Design review of a minibinder against an MmgE/PrpD family protein

An arginine met by a cluster of binder glutamates marked this site on the target, an MmgE/PrpD family protein. All structures and outcomes here were computed, so experiments might show different effects on binding.

Target sequence: MQAAKDPKGLIRESYAIEGITESECRSVFLDWALSLGPQDDVMAALRGLIAAHAVAAPDHPMSGVLRDALAHPATPMRRGGRRARLGYTD

Starting binder, 76 residues: QHHMSRKELNKQIKKTNKMMAKFLKKIEKIAEEAGEGPEEVLSEQMLKLYEEAIEVLLEYYPGMSLSEIIEYLLAQ

Co-folded model of the target and the binder:
Amino acid sequence: MQAAKDPKGLIRESYAIEGITESECRSVFLDWALSLGPQDDVMAALRGLIAAHAVAAPDHPMSGVLRDALAHPATPMRRGGRRARLGYTD
Amino acid sequence: QHHMSRKELNKQIKKTNKMMAKFLKKIEKIAEEAGEGPEEVLSEQMLKLYEEAIEVLLEYYPGMSLSEIIEYLLAQ
Repeated sequence: MQAAKDPKGLIRESYAIEGITESECRSVFLDWALSLGPQDDVMAALRGLIAAHAVAAPDHPMSGVLRDALAHPATPMRRGGRRARLGYTD
Repeated sequence: QHHMSRKELNKQIKKTNKMMAKFLKKIEKIAEEAGEGPEEVLSEQMLKLYEEAIEVLLEYYPGMSLSEIIEYLLAQ
């Protein structure tokens, strides 16, 4: 496995911040995913982060975020409900 | 140890929110130019990121619609 790709170090730093929330970890994860270049394989990079961080700290909120991102490509519940979820009136 | 502070995290999250707003606006433009919805023009992986960004922004800015959030963030 190649060294984990974490260009800004934000995934690493999320494990060091006391009291970081799942919501904050989701924001950090998105920053990471959107910062990857067009040649990067997001799923391969994600597996690298899991090996580097989530195995050692399985209960950390970021570890849950990383595993959820890997595990949920296949079952979007989008039939008919997508427009309501966009929240035009909230 | 080398650690980011809570203050630095807050600043980074503000930058990330603006990046997410730019990402969503770009997808809307691509979809509009194609005459289709975002789900028609995105790979499954990118669609997941698109949907996650919407969810994160709506949670972070309760009481605002997505269009209000995007306009607010892009004006920053």

That arginine, target R26, formed salt bridges with E52, E55 and E59 on the binder's second helix. The binder's first helix lay along target I17, I20, L30 and L34, with polar links to target E24 and D31. At each step a script made one or more swaps in the parent, the best binder so far.

Step 1. L47D/Y50E/S65T changed two second-helix residues and a loop serine, none in steady contact with the target. The result was a large predicted loss, and the variant could not be placed confidently. Acids replacing leucine and tyrosine may have disrupted the binder's own packing, though no swap was tested alone.

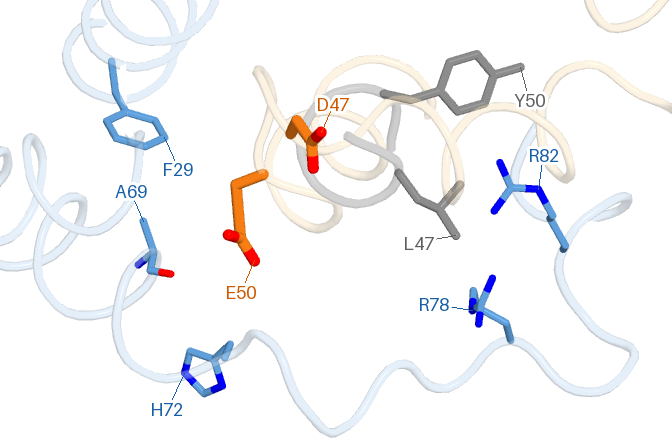
Y50E and L47D overlaid on the parent's pose near target F29, A69 and H72, with old side chains gray, new ones orange and target residues blue. Throughout, dashed lines are the polar contacts of just the one model drawn; the text follows the consensus of the predictions, so the two can differ.

Step 2. H3Y/M4H/E51Y altered the opening loop and second helix. Binder H3 had rested on target A16, binder M4 on target L10 and E13, and binder E51 had no regular partner. The variant was inferior by the score. The pose shifted and none of the new residues held the target, suggesting that the loop had been a useful anchor.

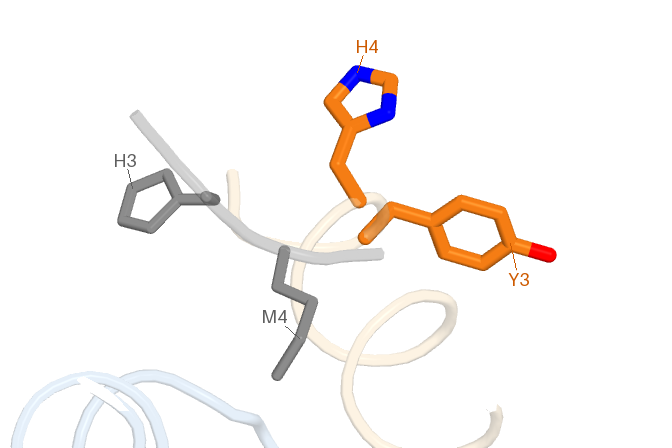
H3Y and M4H, with the parent overlaid on the new pose and no target residue near enough to draw.

Step 3. L9R replaced a first-helix leucine lying against target I17 and I20. A large predicted loss followed. No reliable pose emerged, probably because a long, charged side chain suited that hydrophobic patch poorly.

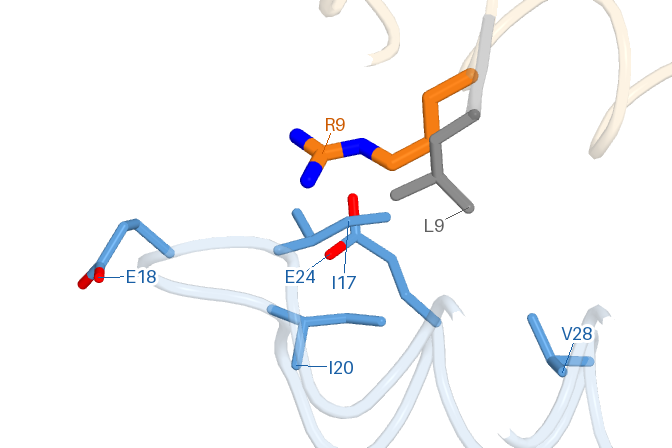
L9R overlaid on the parent's pose beside target I17, I20 and E24.

Step 4. I30M/E44P/K48H spanned the first two helices. Binder I30 had no lasting target contact, E44 grazed target P73 and A74, and K48 touched target H72 and P73, hydrogen-bonding to the H72 backbone. This brought a predicted gain and became the parent. Binder P44 settled against target A74 and P76, H48 stayed on target H72, and M30 remained uninvolved. Proline plausibly suited both the start of a helix and the nonpolar target loop, but its contribution was not isolated.

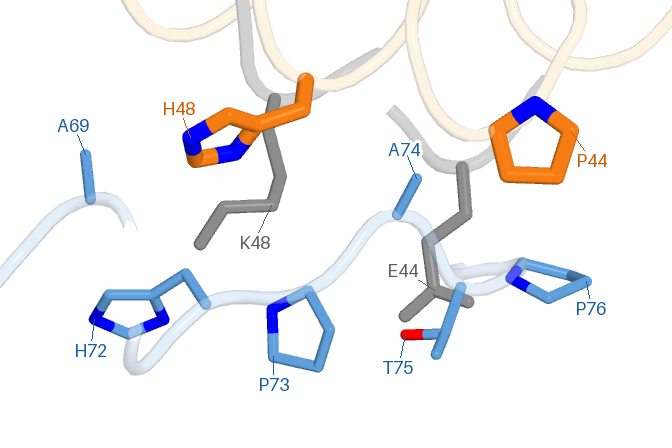
K48H and E44P beside target H72, P73, A74 and P76.

Step 5. A53I enlarged a second-helix alanine that only brushed target L30. By the score, it was inferior. The isoleucine reached target L34, but binder I13 lost target S27 and binder H48 lost target H72. The extra bulk may have wedged the surfaces apart.

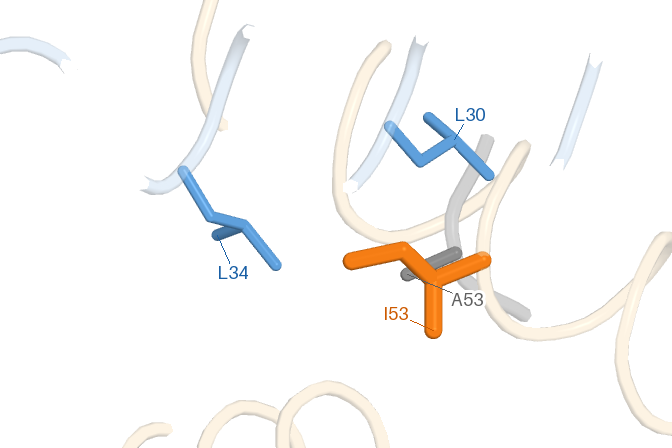
A53I beside target L30 and L34.

Step 6. M4L exchanged the loop methionine, which in this parent touched target L10, E13 and I17. The swap gave a predicted loss. Leucine kept only the packing and backbone hydrogen bond with target E13, suggesting that methionine's longer, flexible chain spanned the patch better.

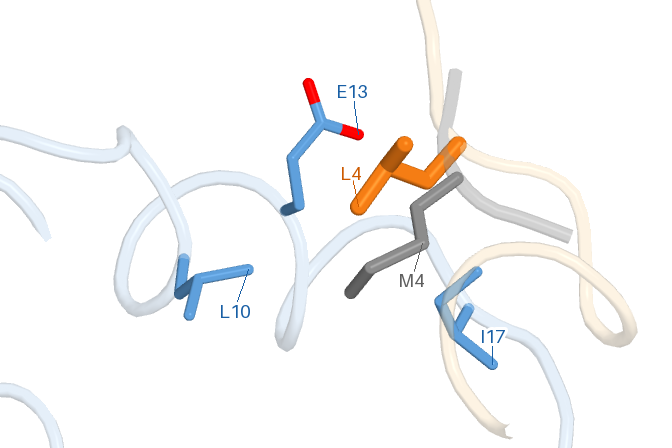
M4L with target L10, E13 and I17.

Step 7. L49V shortened a second-helix residue that sat on target A33. It proved superior by the score and was carried forward. In a shifted pose, valine touched both A33 and L34 of the target. The smaller hydrophobic group probably let the helices fit together more closely.

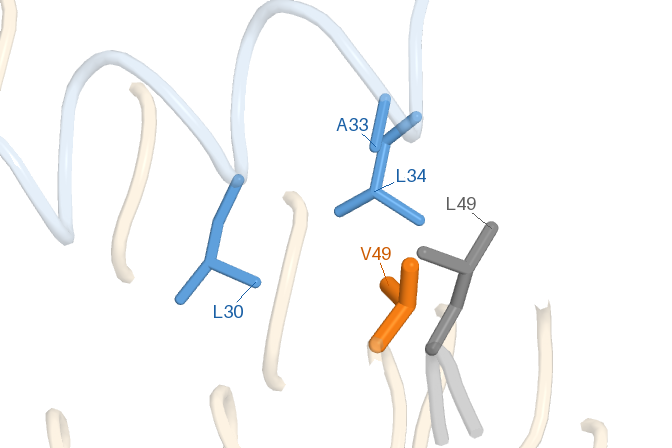
L49V with target L30, A33 and L34.

Step 8. P38Q/L58G/S67N changed a loop, the second helix and the third helix, all at positions without persistent target contacts. The outcome was a predicted loss. The pose moved, but the new residues found no partners, so contacts did not explain the result. A helical glycine or the missing proline may have loosened the fold.

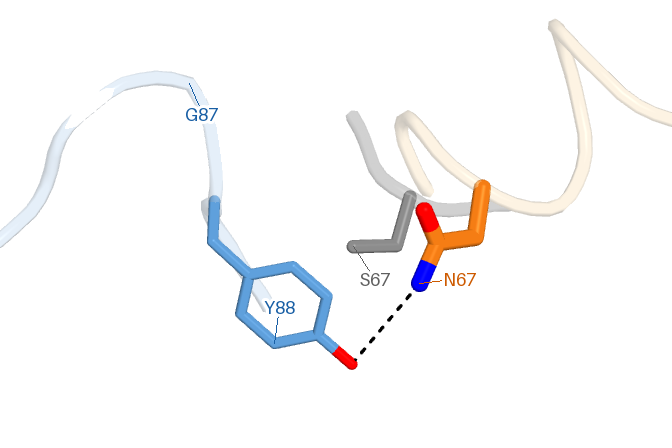
S67N with target G87 and Y88.

Step 9. H2K/Q12R/L58Q included the first-helix glutamine that touched target L10 and hydrogen-bonded to target D31. Binder H2 had skimmed target E13, while L58 lay outside the interface. This variant scored as inferior. The pose shifted, and binder R12 formed a salt bridge with target D31 but came close to target K8. Repulsion may have outweighed the new pairing, although the other swaps could also have contributed.

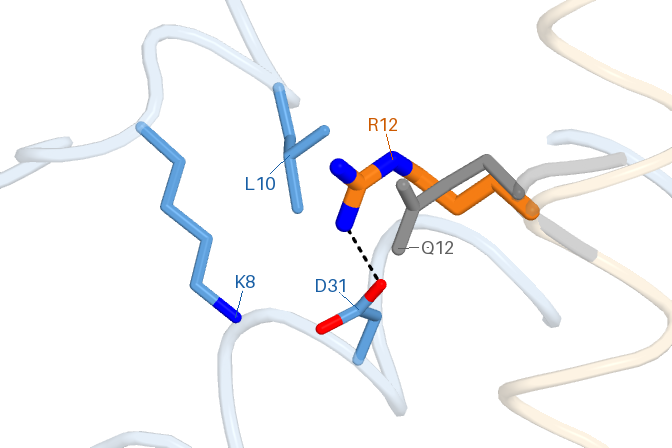
Q12R among target K8, L10 and D31.

Step 10. K26E/Q45F/E52Q changed a first-helix lysine with no steady partner, a second-helix glutamine on target V42 and M43, and a glutamate paired with target R26. A predicted gain made this the parent. In the shifted pose, binder F45 nestled against target F29, A33 and V42, and its backbone hydrogen-bonded to that of target P73. Binder Q52 held target R26 by a hydrogen bond, and binder E59 gained one to target S23. The ring likely suited the hydrophobic pocket, though this step alone could not assign credit.

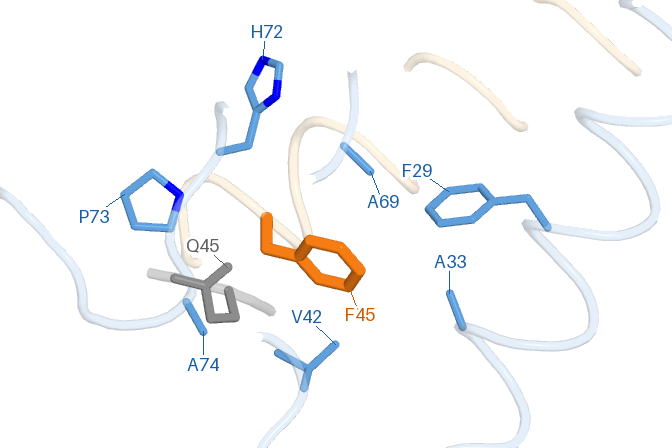
Q45F with target F29, A33, V42 and P73.

Step 11. Q12Y/F45Y/H48K replaced the binder's partners for target L10 and D31, for the pocket at target F29, and for target A69 and H72, respectively. It was far inferior by the score. As the pose moved, binder Y12 lacked the bond to target D31, and Y45 lay on target V42 and M43, away from F29. Binder K48 regained the target H72 backbone. The pocket may have disfavored a hydroxyl, but the lost D31 bond was another possible cause.

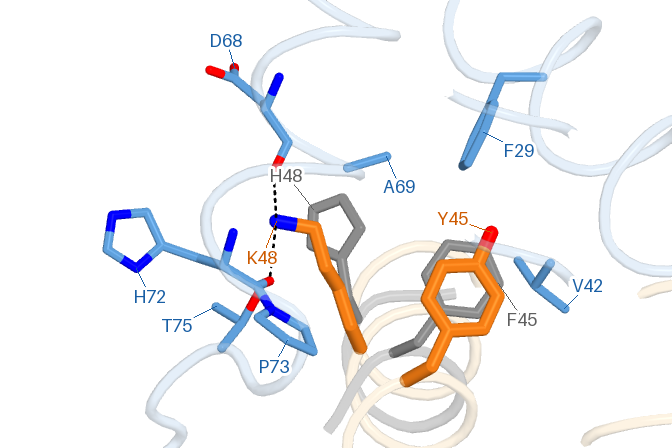
F45Y and H48K near target F29, V42, H72 and P73.

Step 12. E40I/V49R/E59L altered an unengaged loop residue, the valine on target L30 and L34, and the glutamate bonded to target S23 and R26. The predicted loss was large. Binder R49 only grazed target A33, L34 and L36, and the pose shifted to put binder L59 against target D68 and H72. Adding charge to a hydrophobic contact while removing a salt bridge probably unseated the second helix.

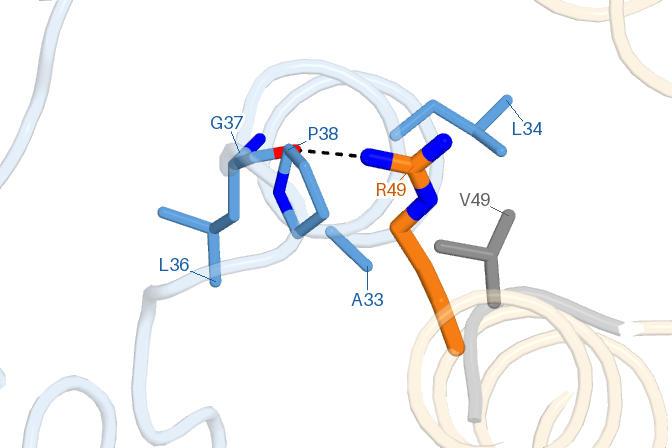
V49R near target A33, L34 and L36, with the parent overlaid on the new pose.

Step 13. H3R/E40A/H48Y changed the histidine on target A16, the same loop glutamate, and the histidine on target A69 and H72. The score was about level, and the parent stayed. Binder R3 and Y48 kept those partners, which suggested tolerant positions. Elsewhere, binder V49 regained target A33 while contacts with target P73 and A74 lapsed.

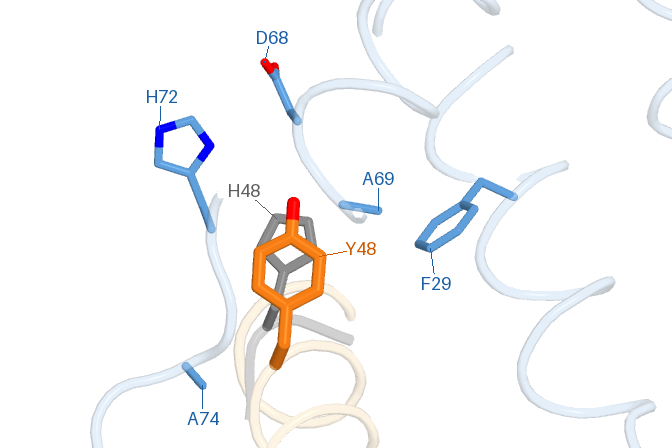
H48Y with target F29, A69, H72 and A74.

Step 14. H48Y alone replaced the second-helix histidine lying on target A69 and H72. There was essentially no predicted change, and the swap was not kept. Tyrosine also reached target F29, but contacts elsewhere with target I17, P73 and A74 fell away, perhaps cancelling any benefit.

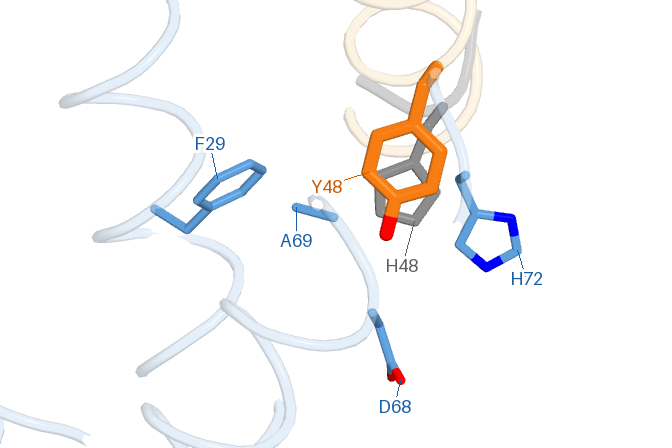
H48Y with target F29, D68, A69 and H72.

Step 15. R6Y/F23A/S43W replaced a first-helix arginine that touched target I17 and paired with target E24, a phenylalanine on target L34, and a loop serine on target A74. The design came out far inferior by the score. Each position kept its partners, but the E24 salt bridge became a hydrogen bond. Weaker charge attraction, less coverage of target L34 or crowding by tryptophan could each have been responsible.

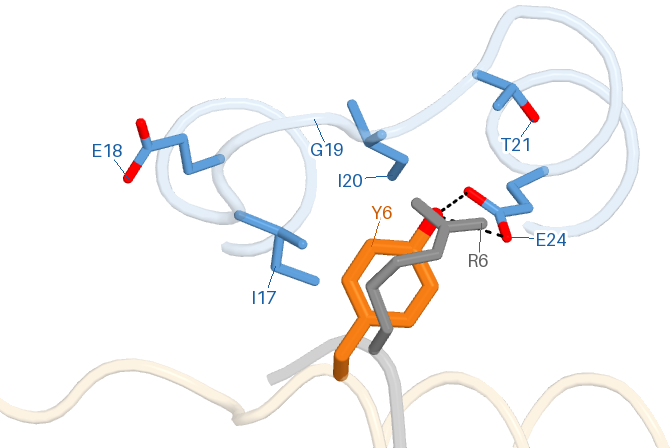
R6Y near target I17, I20 and E24.

Step 16. F45Q restored the original glutamine in place of the ring on target F29, A33 and V42. This produced a large predicted loss. Glutamine returned to target V42 and M43 without the backbone bond to target P73, and binder S43, P44 and V49 also lost contacts. The single swap isolated the value of phenylalanine, which apparently seated this whole end of the helix.

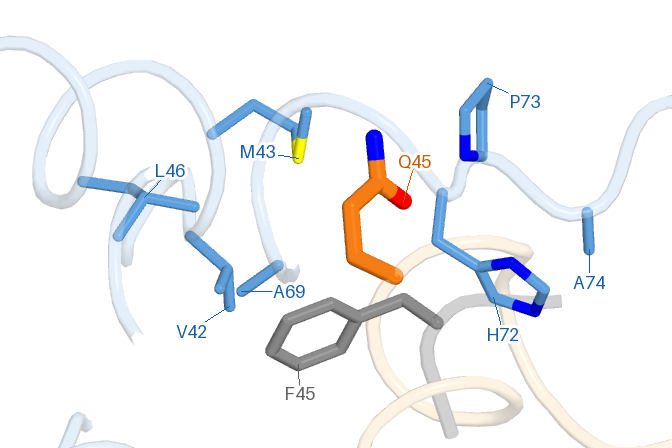
F45Q with target V42, M43, P73 and A74.

The best design came from step 10 and carried K26E/I30M/E44P/Q45F/K48H/L49V/E52Q. It was far superior to the start by the score, with a confidently predicted interface.

Final binder: QHHMSRKELNKQIKKTNKMMAKFLKEIEKMAEEAGEGPEEVLSPFMLHVYEQAIEVLLEYYPGMSLSEIIEYLLAQ

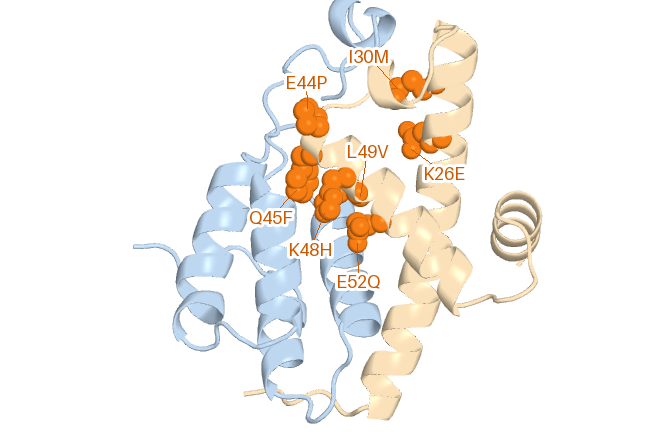
The final complex, with the target pale blue, the binder pale orange and side chains that differ from the start as orange spheres.

On the binder's second helix, the predictions favored phenylalanine at 45 for the pocket of target F29, A33 and V42, with compact side chains nearby: valine over leucine at 49 and alanine over isoleucine at 53. Position 48 accepted histidine or tyrosine. Proline at 44 met the target's loop, and Q52 and E59 engaged target R26, though none of these was tested alone.

Toward the binder's N-terminus, they favored methionine at 4 across target L10 and E13, and leucine at 9 on target I17 and I20. Combined swaps gave weaker support for keeping binder R6 opposite target E24, Q12 opposite target D31 and F23 on target L34. They argued against arginine at hydrophobic position 9 and glutamine at 45, and less certainly against arginine at 12 or 49, tyrosine at 45, and acids or glycine in place of the binder's hydrophobic helix residues, even away from the interface.